Side-chain chemistry in a minibinder against a bacterial DUF1330 protein

The site on this bacterial DUF1330 domain-containing protein posed a problem of mixed chemistry. Nonpolar side chains on a helix and the nearby strands lay among arginines and aspartates, so a binder had to cover a greasy surface while accommodating charges of both signs.

Target sequence: MKRDAAQIEAVMGEMARHGLGGLNPAPAQLRALLEADRDGPLQFLNLLAFHDVARYPAGSELEKRGLRGADAYGLYGAVALRHVTQRDGRLTAFNQVEQELIGDAGAWHQIAILQYPSTEAFVDMALDPDYTAALVHRDAGLARTVVLVTRPLLAPRG

The starting minibinder had 71 residues and faced the target with two helices and the loop between them.

Starting sequence: GLTEEEKEEKRKEIEEEFSKFYDEMYEKFLEAAGQSPKEADFFDPNDPPFQLRQYMLKQFEKFSDQLEALK

Structure prediction before any mutation:
């Protein structure tokens, strides 16, 4: 099902309430995703770098706990995995980065690959208020991220 | 086999069980995270929050397999 221009602007507006750019898609990136409206399985490759100490809002209870960034991200990850699973998605890889063998892209700590059955599945999750409520943990834990939308060239193993 | 109605009811039961599991593990994870040394490696297999996170991932795989079996 393809969104018309008004529907795309509605999604753009709703996601802007939680922020665009930074750890979220920039406006142009989000618009391109919505316009492409891809079917079939997509694999979102996430590159993750964590803060040493999680950066929660000043004065909050979670700031006072002094969580490590990776542990804060884990709180978000558990909520995210529930929402992905409810939409027939799945976590297909979750790996610790041991070494950057070729390149100079900076230090990455982990990668994750999340499969969704469609762009619509991802967007529906991203608009869910319970999912967006957990973003405080992601934002506290992540120093840097890259997300690539990919299509598997080999059938996923069952 | 199960009817589509029976599959949907069982799906809801599995999702509810997973939600209860997550809520319980959230509090345990916060407790464990407070016990780590400041300089601890995020990925030390002897680190309590790392161990708990690995347990949670294993249980996630179990719930995912149960939901897949209903398709």
């Amino acid at each position: 099902m393809k969104r018309d221009a008004a529907q795309i602007e509605a999604v753009m507006g709703e996601m802007a309430r939680h922020g665009l750019g930074g750890l979220n898609p920039a406006p142009a990136q989000l618009r391109a995703l919505l316009e492409a409206d891809r079917d079939g399985p997509l694999q979102f490759l996430n590159l993750l770098a964590f803060h040493d100490v999680a950066r929660y809002p000043a004065g909050s209870e979670l700031e006072k706990r002094g969580l490590r960034g990776a542990d804060a991200y884990g709180l978000y990850g558990a909520v995210a995995l529930r929402h992905v699973t409810q939409r027939d998605g799945r976590l297909t890889a979750f790996n610790q980065v041991e070494q950057e063998l070729i390149g100079d892209a900076g230090a990455w700590h982990q990668i994750a690959i999340l499969q969704y059955p469609s762009t619509e599945a991802f967007v529906d999750m991203a608009l869910d208020p319970d999912y967006t409520a957990a973003l405080v943990h992601r934002d506290a834990g992540l120093a840097r991220t890259v997300v690539l939308v990919t299509r598997p060239l080999l059938a996923p193993r069952g | 086999g199960l009817t589509e109605e029976e599959k949907e009811e069982k799906r809801k039961e599995i999702e509810e069980e997973f939600s209860k599991f997550y809520d319980e593990m959230y509090e345990k994870f916060l407790e464990a995270a407070g016990q780590s040394p400041k300089e601890a490696d995020f990925f030390d297999p002897n680190d309590p929050p790392f161990q708990l996170r690995q347990y949670m991932l294993k249980q996630f795989e179990k719930f995912s397999d149960q939901l897949e079996a209903l398709k």

Every structure and every effect on binding described here came from computation, and none was measured. Each mutant was built on the template, meaning the best design up to that point, and compared with it. Substitutions always refer to the binder.

1. The first mutant combined E15K and F29L in helix 1. E15 had grazed target Q86, while F29 had rested against target D71 and L75. In this mutant, predicted recognition of the target was greatly improved over the starting design. K15 formed a salt bridge with target D88, and L29 sat lightly against target G74 and L75. Removing an acid near D88 or a bulky ring beside D71 may have helped, but the two effects were not separated. Both substitutions entered the template.

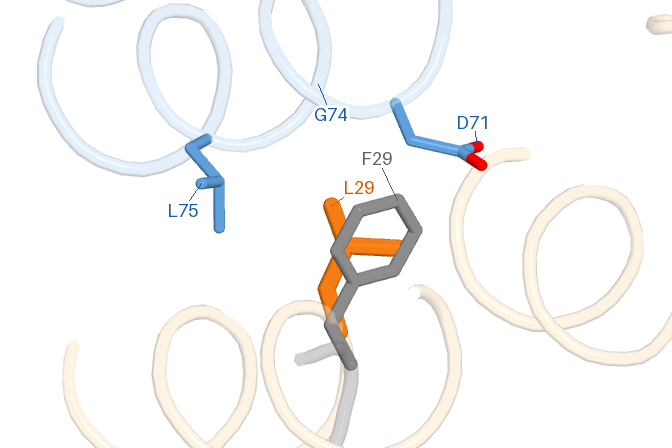
F29L is shown with target D71, G74 and L75, with the old side chain gray, the new one orange and target residues blue. Dashes in these pictures mark polar contacts in a single prediction; the description keeps to bonds found in a majority of the models.

2. S36T changed a loop serine that had made only slight contact with target R68. For predicted binding, S36T was highly beneficial. T36 touched R68 just as lightly, while binder K38 gained contact with target V53 and binder L30 lost a backbone hydrogen bond to target R65. These contacts did not explain so large a gain, although the branched threonine may have steadied the loop. S36T was carried forward.

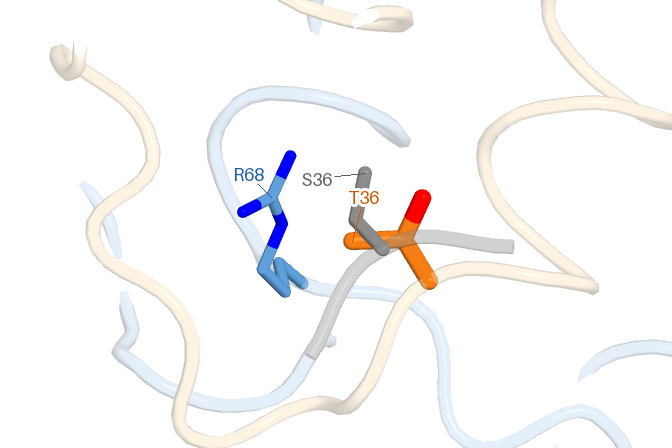
S36T is shown beside target R68.

3. S19D in helix 1 was paired with R53M in helix 2. S19 had hydrogen-bonded to target R82, and R53 had formed a salt bridge with target D71 while lying against A70 and near R68. Predicted binding after these substitutions was far worse than that of the template. D19 gained a salt bridge to target R82 and a hydrogen bond to Q86, while M53 met target F94. Losing the partner for D71 was a plausible cause, though S19D could have contributed. Neither was kept.

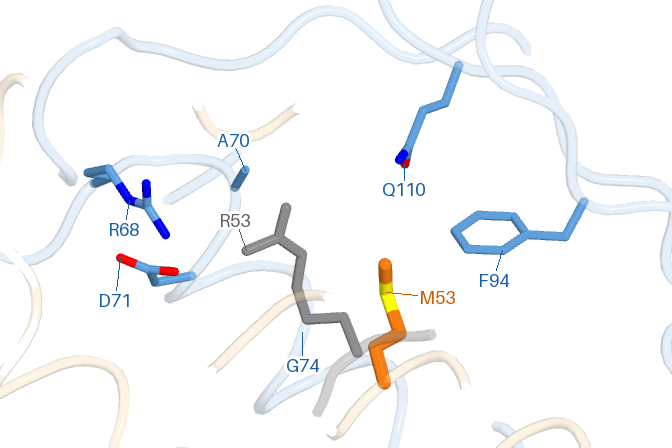
R53M is shown among target residues including R68, A70, D71 and F94.

4. F18W and L29F placed larger side chains on helix 1. F18 had contacted target T85, and L29 had lain against target G74 and L75. In this mutant, modelled recognition was much poorer than in the template. W18 reached target R82 as well as T85, F29 returned to target D71 and L75, and binder S19 lost its hold on R82. The result fitted a preference for leucine at position 29, as in mutant 1, but both comparisons involved a second substitution. The template stood.

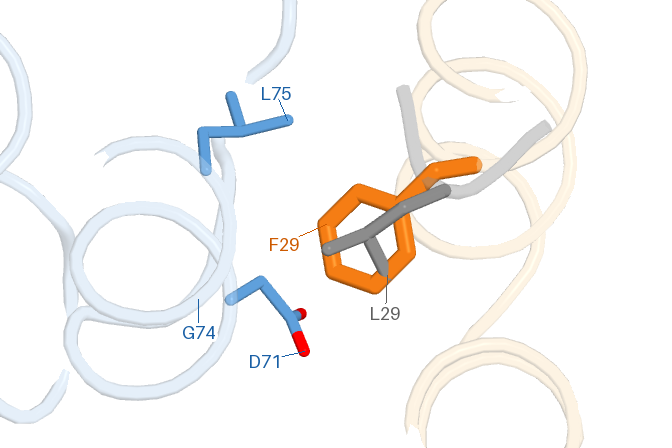
L29F is shown with target D71, G74 and L75.

5. Y26L replaced a helix 1 tyrosine that had nestled against target L75, A78, V79 and H137 and hydrogen-bonded to the histidine. The substitution was predicted to be very harmful to binding. Of those partners, L26 retained only L75. Leucine probably lacked the reach to cover this patch, and it had no hydroxyl to offer H137. Y26 stayed in the template.

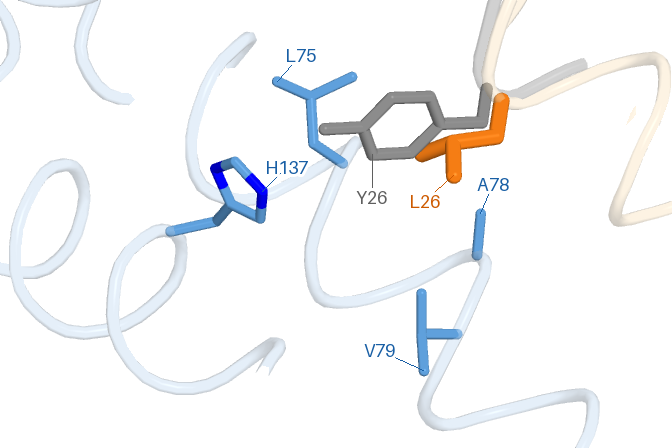
Y26L is shown with target L75, A78, V79 and H137.

6. D47R reversed the charge of a loop residue that had formed a salt bridge with target R68. Computed binding after D47R was far worse than that of the template. R47 paired with target D71 instead, and binder Y26 lost contact with target A78 and H137. The salt bridges were apparently not interchangeable, perhaps because D71 already had a partner in binder R53, whereas R68 lost its acid and gained a positive neighbour. D47 was retained.

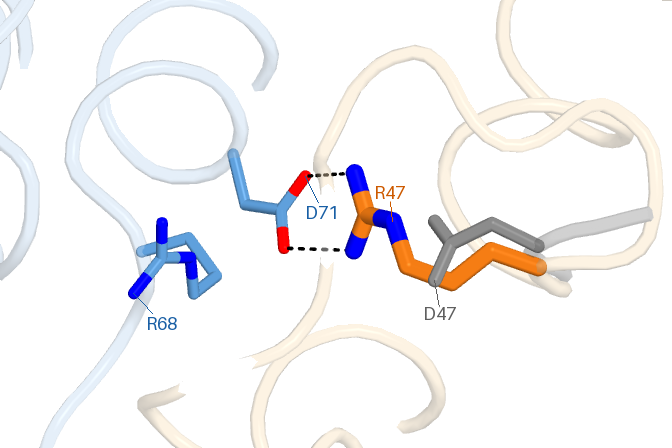
D47R is shown with target R68 and D71.

7. F60H altered a helix 2 ring that had leaned on target L81, V84, R90 and L91. In the F60H mutant, predicted recognition was improved over the template. H60 kept these contacts apart from V84 and added a hydrogen bond to the backbone of target L91. Histidine probably suited this spot because it could preserve ring packing while satisfying a polar group on the strand. F60H joined the template.

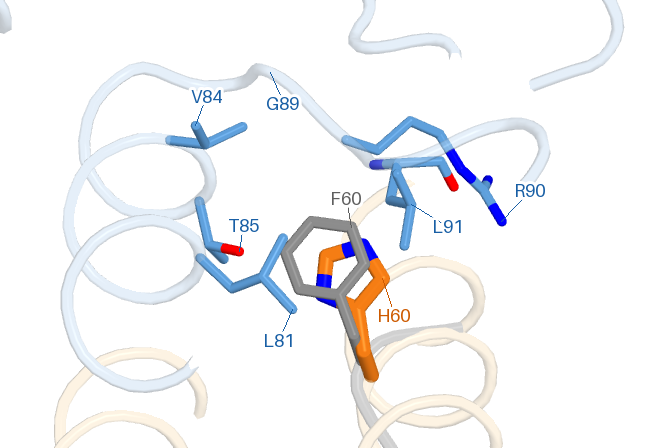
F60H is shown among target residues including L81, V84, R90 and L91.

8. K15L removed the helix 1 lysine that had paired with target D88 and hydrogen-bonded to the backbone of Q86. For predicted binding, K15L was inconsequential. L15 lay against target T85 and Q86, and binder R11 took up a hydrogen bond to the Q86 backbone. These contacts may have offset the lost salt bridge, so a positive charge here seemed dispensable. The template kept K15.

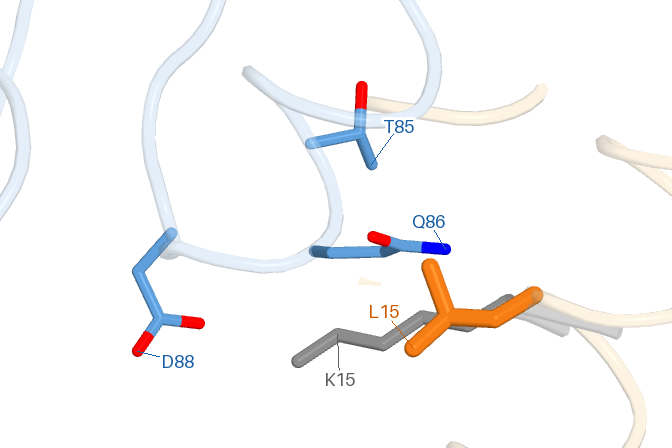
K15L is shown with target T85, Q86 and D88.

9. K15R and Y22S came together in helix 1. K15 had engaged target Q86 and D88, and Y22 had covered target A78, L81 and R82. Expected binding after these substitutions was on par with that of the template. R15 preserved the salt bridge, while S22 touched R82 and hydrogen-bonded to the A78 backbone. Binder F18 gained contact with target L81 and R82, possibly standing in for the missing ring. Neither substitution was adopted.

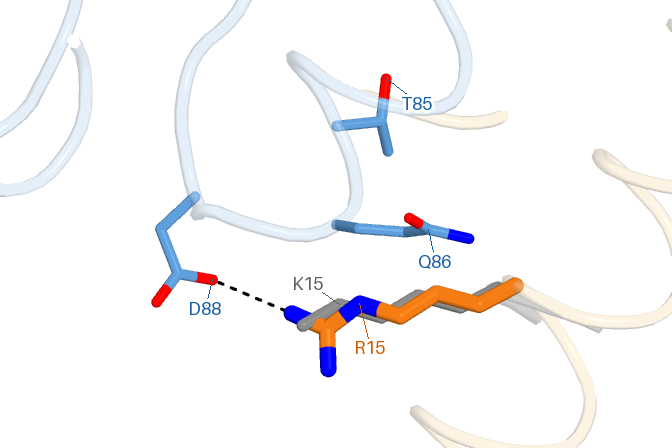
K15R is shown with target T85, Q86 and D88.

10. D23P put proline into helix 1, replacing an aspartate that had formed a salt bridge with target R82. In this mutant, predicted recognition was about equal to that of the template. P23 only brushed R82, and binder S19 gained a hydrogen bond to target Q86. Exposed salt bridges often contribute little, but the contacts did not explain why proline, usually disruptive in a helix, was tolerated. D23 remained.

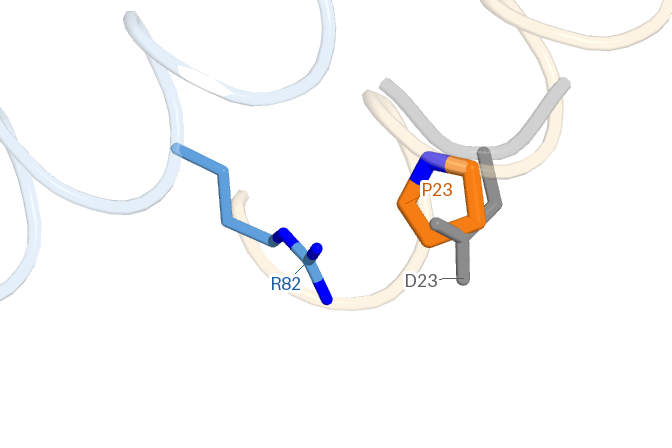
D23P is shown beside target R82.

11. K15L was next combined with A33E, also in helix 1. K15 had bonded to target Q86 and D88, and A33 had sat against target D71. For modelled binding, the pair was very harmful. L15 touched target T85, while E33 contacted target L75 and brought its negative charge close to D71. Because K15L alone had made little difference on this template, A33E was the likely cause, through repulsion, crowding or both. The mutant was set aside.

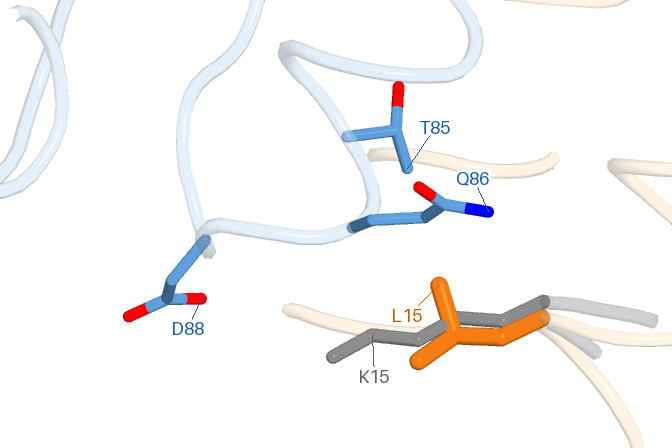
K15L is shown near target T85, Q86 and D88.

12. G34I in helix 1 accompanied F42P in the loop. G34 had scarcely reached target L67, and F42 had contacted target F50, R68 and A70. Predicted binding after these substitutions was better than that of the template. I34 settled against target R65, and P42 kept R68 and A70 while giving up F50. Added packing from isoleucine or a stiffer loop from proline could have been responsible, but neither was tested alone. Both entered the template.

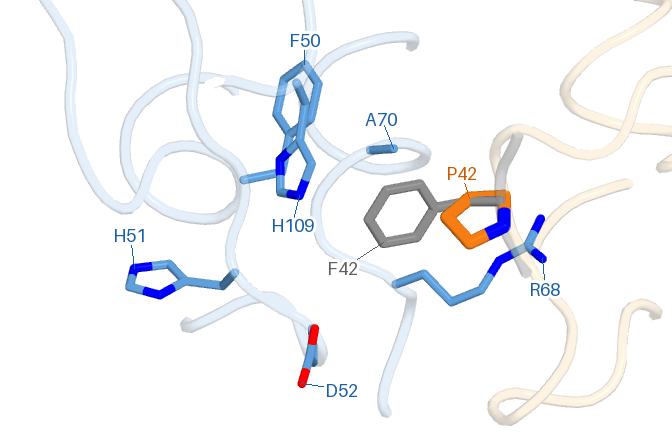
F42P is shown among target residues including F50, R68 and A70.

13. Y22A and M56V shortened a side chain on each helix. Y22 had rested on target L81 and R82, and M56 on target A78. In this mutant, computed recognition roughly matched that of the template. A22 and V56 made only glancing contacts, and binder F18 again picked up target L81 and R82. As in mutant 9, this neighbouring ring may have compensated for the tyrosine. The template was unchanged.

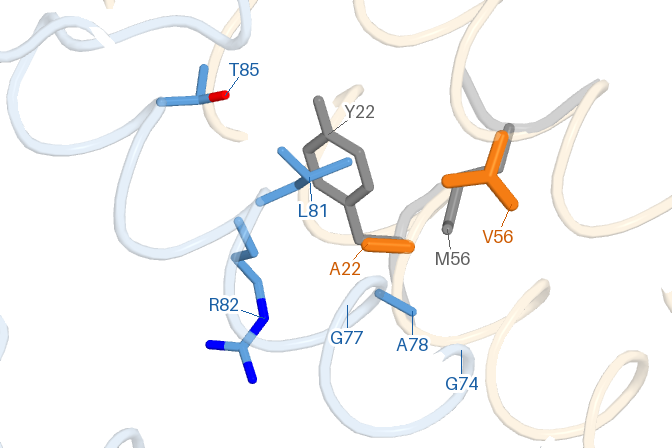
Y22A and M56V are shown among target residues including A78, L81 and R82.

14. F43A removed a loop ring that had touched target F50, A70, Q96, H109 and Q110. The substitution was predicted to be inconsequential for binding. A43 retained only a faint contact with Q96, while binder P49 gained contact with target D71. The contacts did not explain this tolerance, a reminder that a side chain with many neighbours need not contribute much. F43 was left in place.

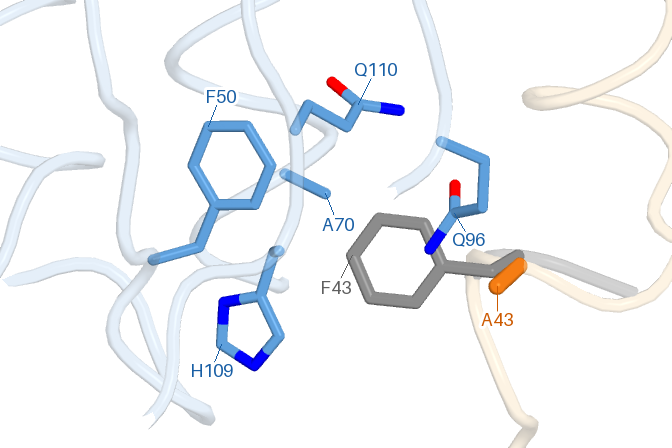
F43A is shown with target F50, A70, Q96, H109 and Q110.

15. Q35E in helix 1 was paired with F50Y in helix 2. Q35 had lacked a stable target contact, and binder F50 had only skimmed target Q96. Modelled binding afterwards was on par with that of the template. Neither new side chain engaged the target consistently, which probably explained why the added charge and hydroxyl mattered so little. Neither was carried forward.

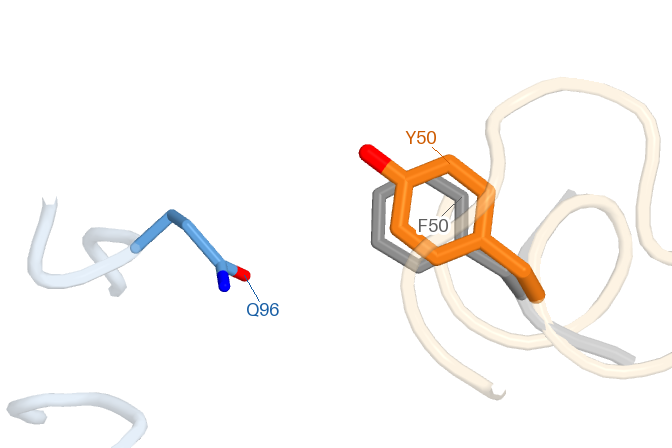
The binder's F50Y is shown beside target Q96.

16. Q54M and E61R both lay in helix 2. Q54 had made no lasting target contact, and E61 had grazed target R90. In this mutant, predicted recognition was essentially equal to that of the template. M54 reached target F94, binder L57 gained target L91, and R61 stayed at the fringe of R90. The new contacts may have been too peripheral to matter, or the substitutions may have offset each other. The template stood.

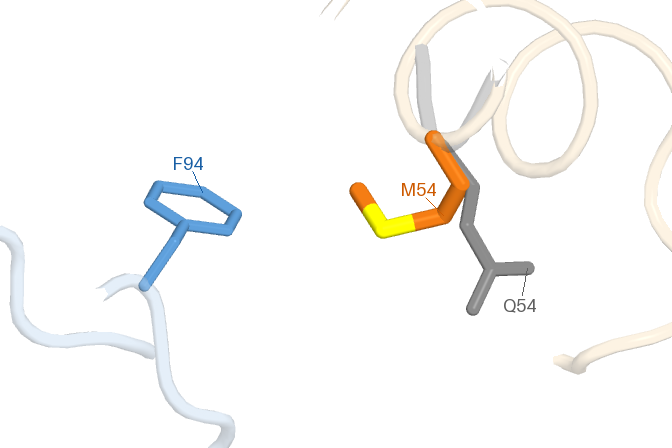
Q54M is shown beside target F94.

17. A33K in helix 1 came with P49Y in helix 2. A33 had abutted target D71, and P49 had lightly touched target R68 and D71. For predicted binding, this pair was very harmful. K33 found no steady partner despite its complementary charge, Y49 lay against D71, and binder Y26 and I34 lost packing against target H137 and R65, respectively. Together with mutant 11, this suggested limited room at position 33, although P49Y could have shared the blame. Neither was kept.

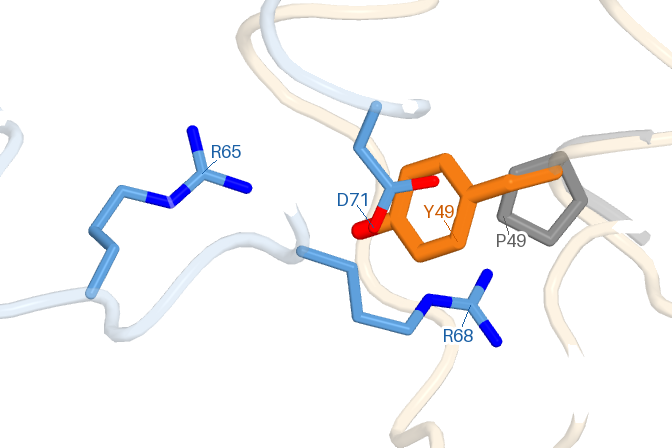
P49Y is shown with target R65, R68 and D71.

The best design overall was mutant 12, which carried E15K, F29L, G34I, S36T, F42P and F60H. It was predicted to bind far better than the start, and its interface was modelled with confidence.

Final sequence: GLTEEEKEEKRKEIKEEFSKFYDEMYEKLLEAAIQTPKEADPFDPNDPPFQLRQYMLKQHEKFSDQLEALK

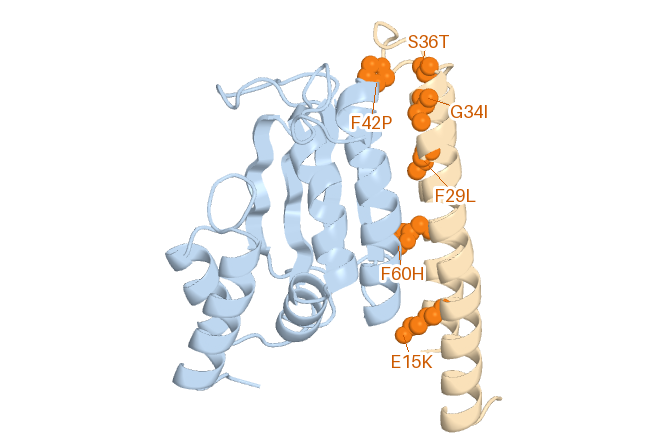
The whole final complex is shown with the target pale blue, the binder pale orange and the side chains that differ from the start as orange spheres.

The predictions favored a binder with rings that could both pack and hydrogen-bond: Y26 against target L75, V79 and H137, and H60 at the backbone of target L91. They also favored threonine at binder position 36 and an acid at 47 facing target R68. With evidence only from paired substitutions, they supported binder R53 opposite target D71, leucine at 29, and I34 together with P42. Binder position 15 accepted lysine, arginine or leucine, and the large rings at 22 and 43 each appeared dispensable. The predictions argued against shrinking Y26, reversing the charge at 47, or replacing the small A33 with a long charged residue. The surroundings of target D71 seemed the least forgiving, and were best served by compact side chains and an undisturbed set of salt bridges.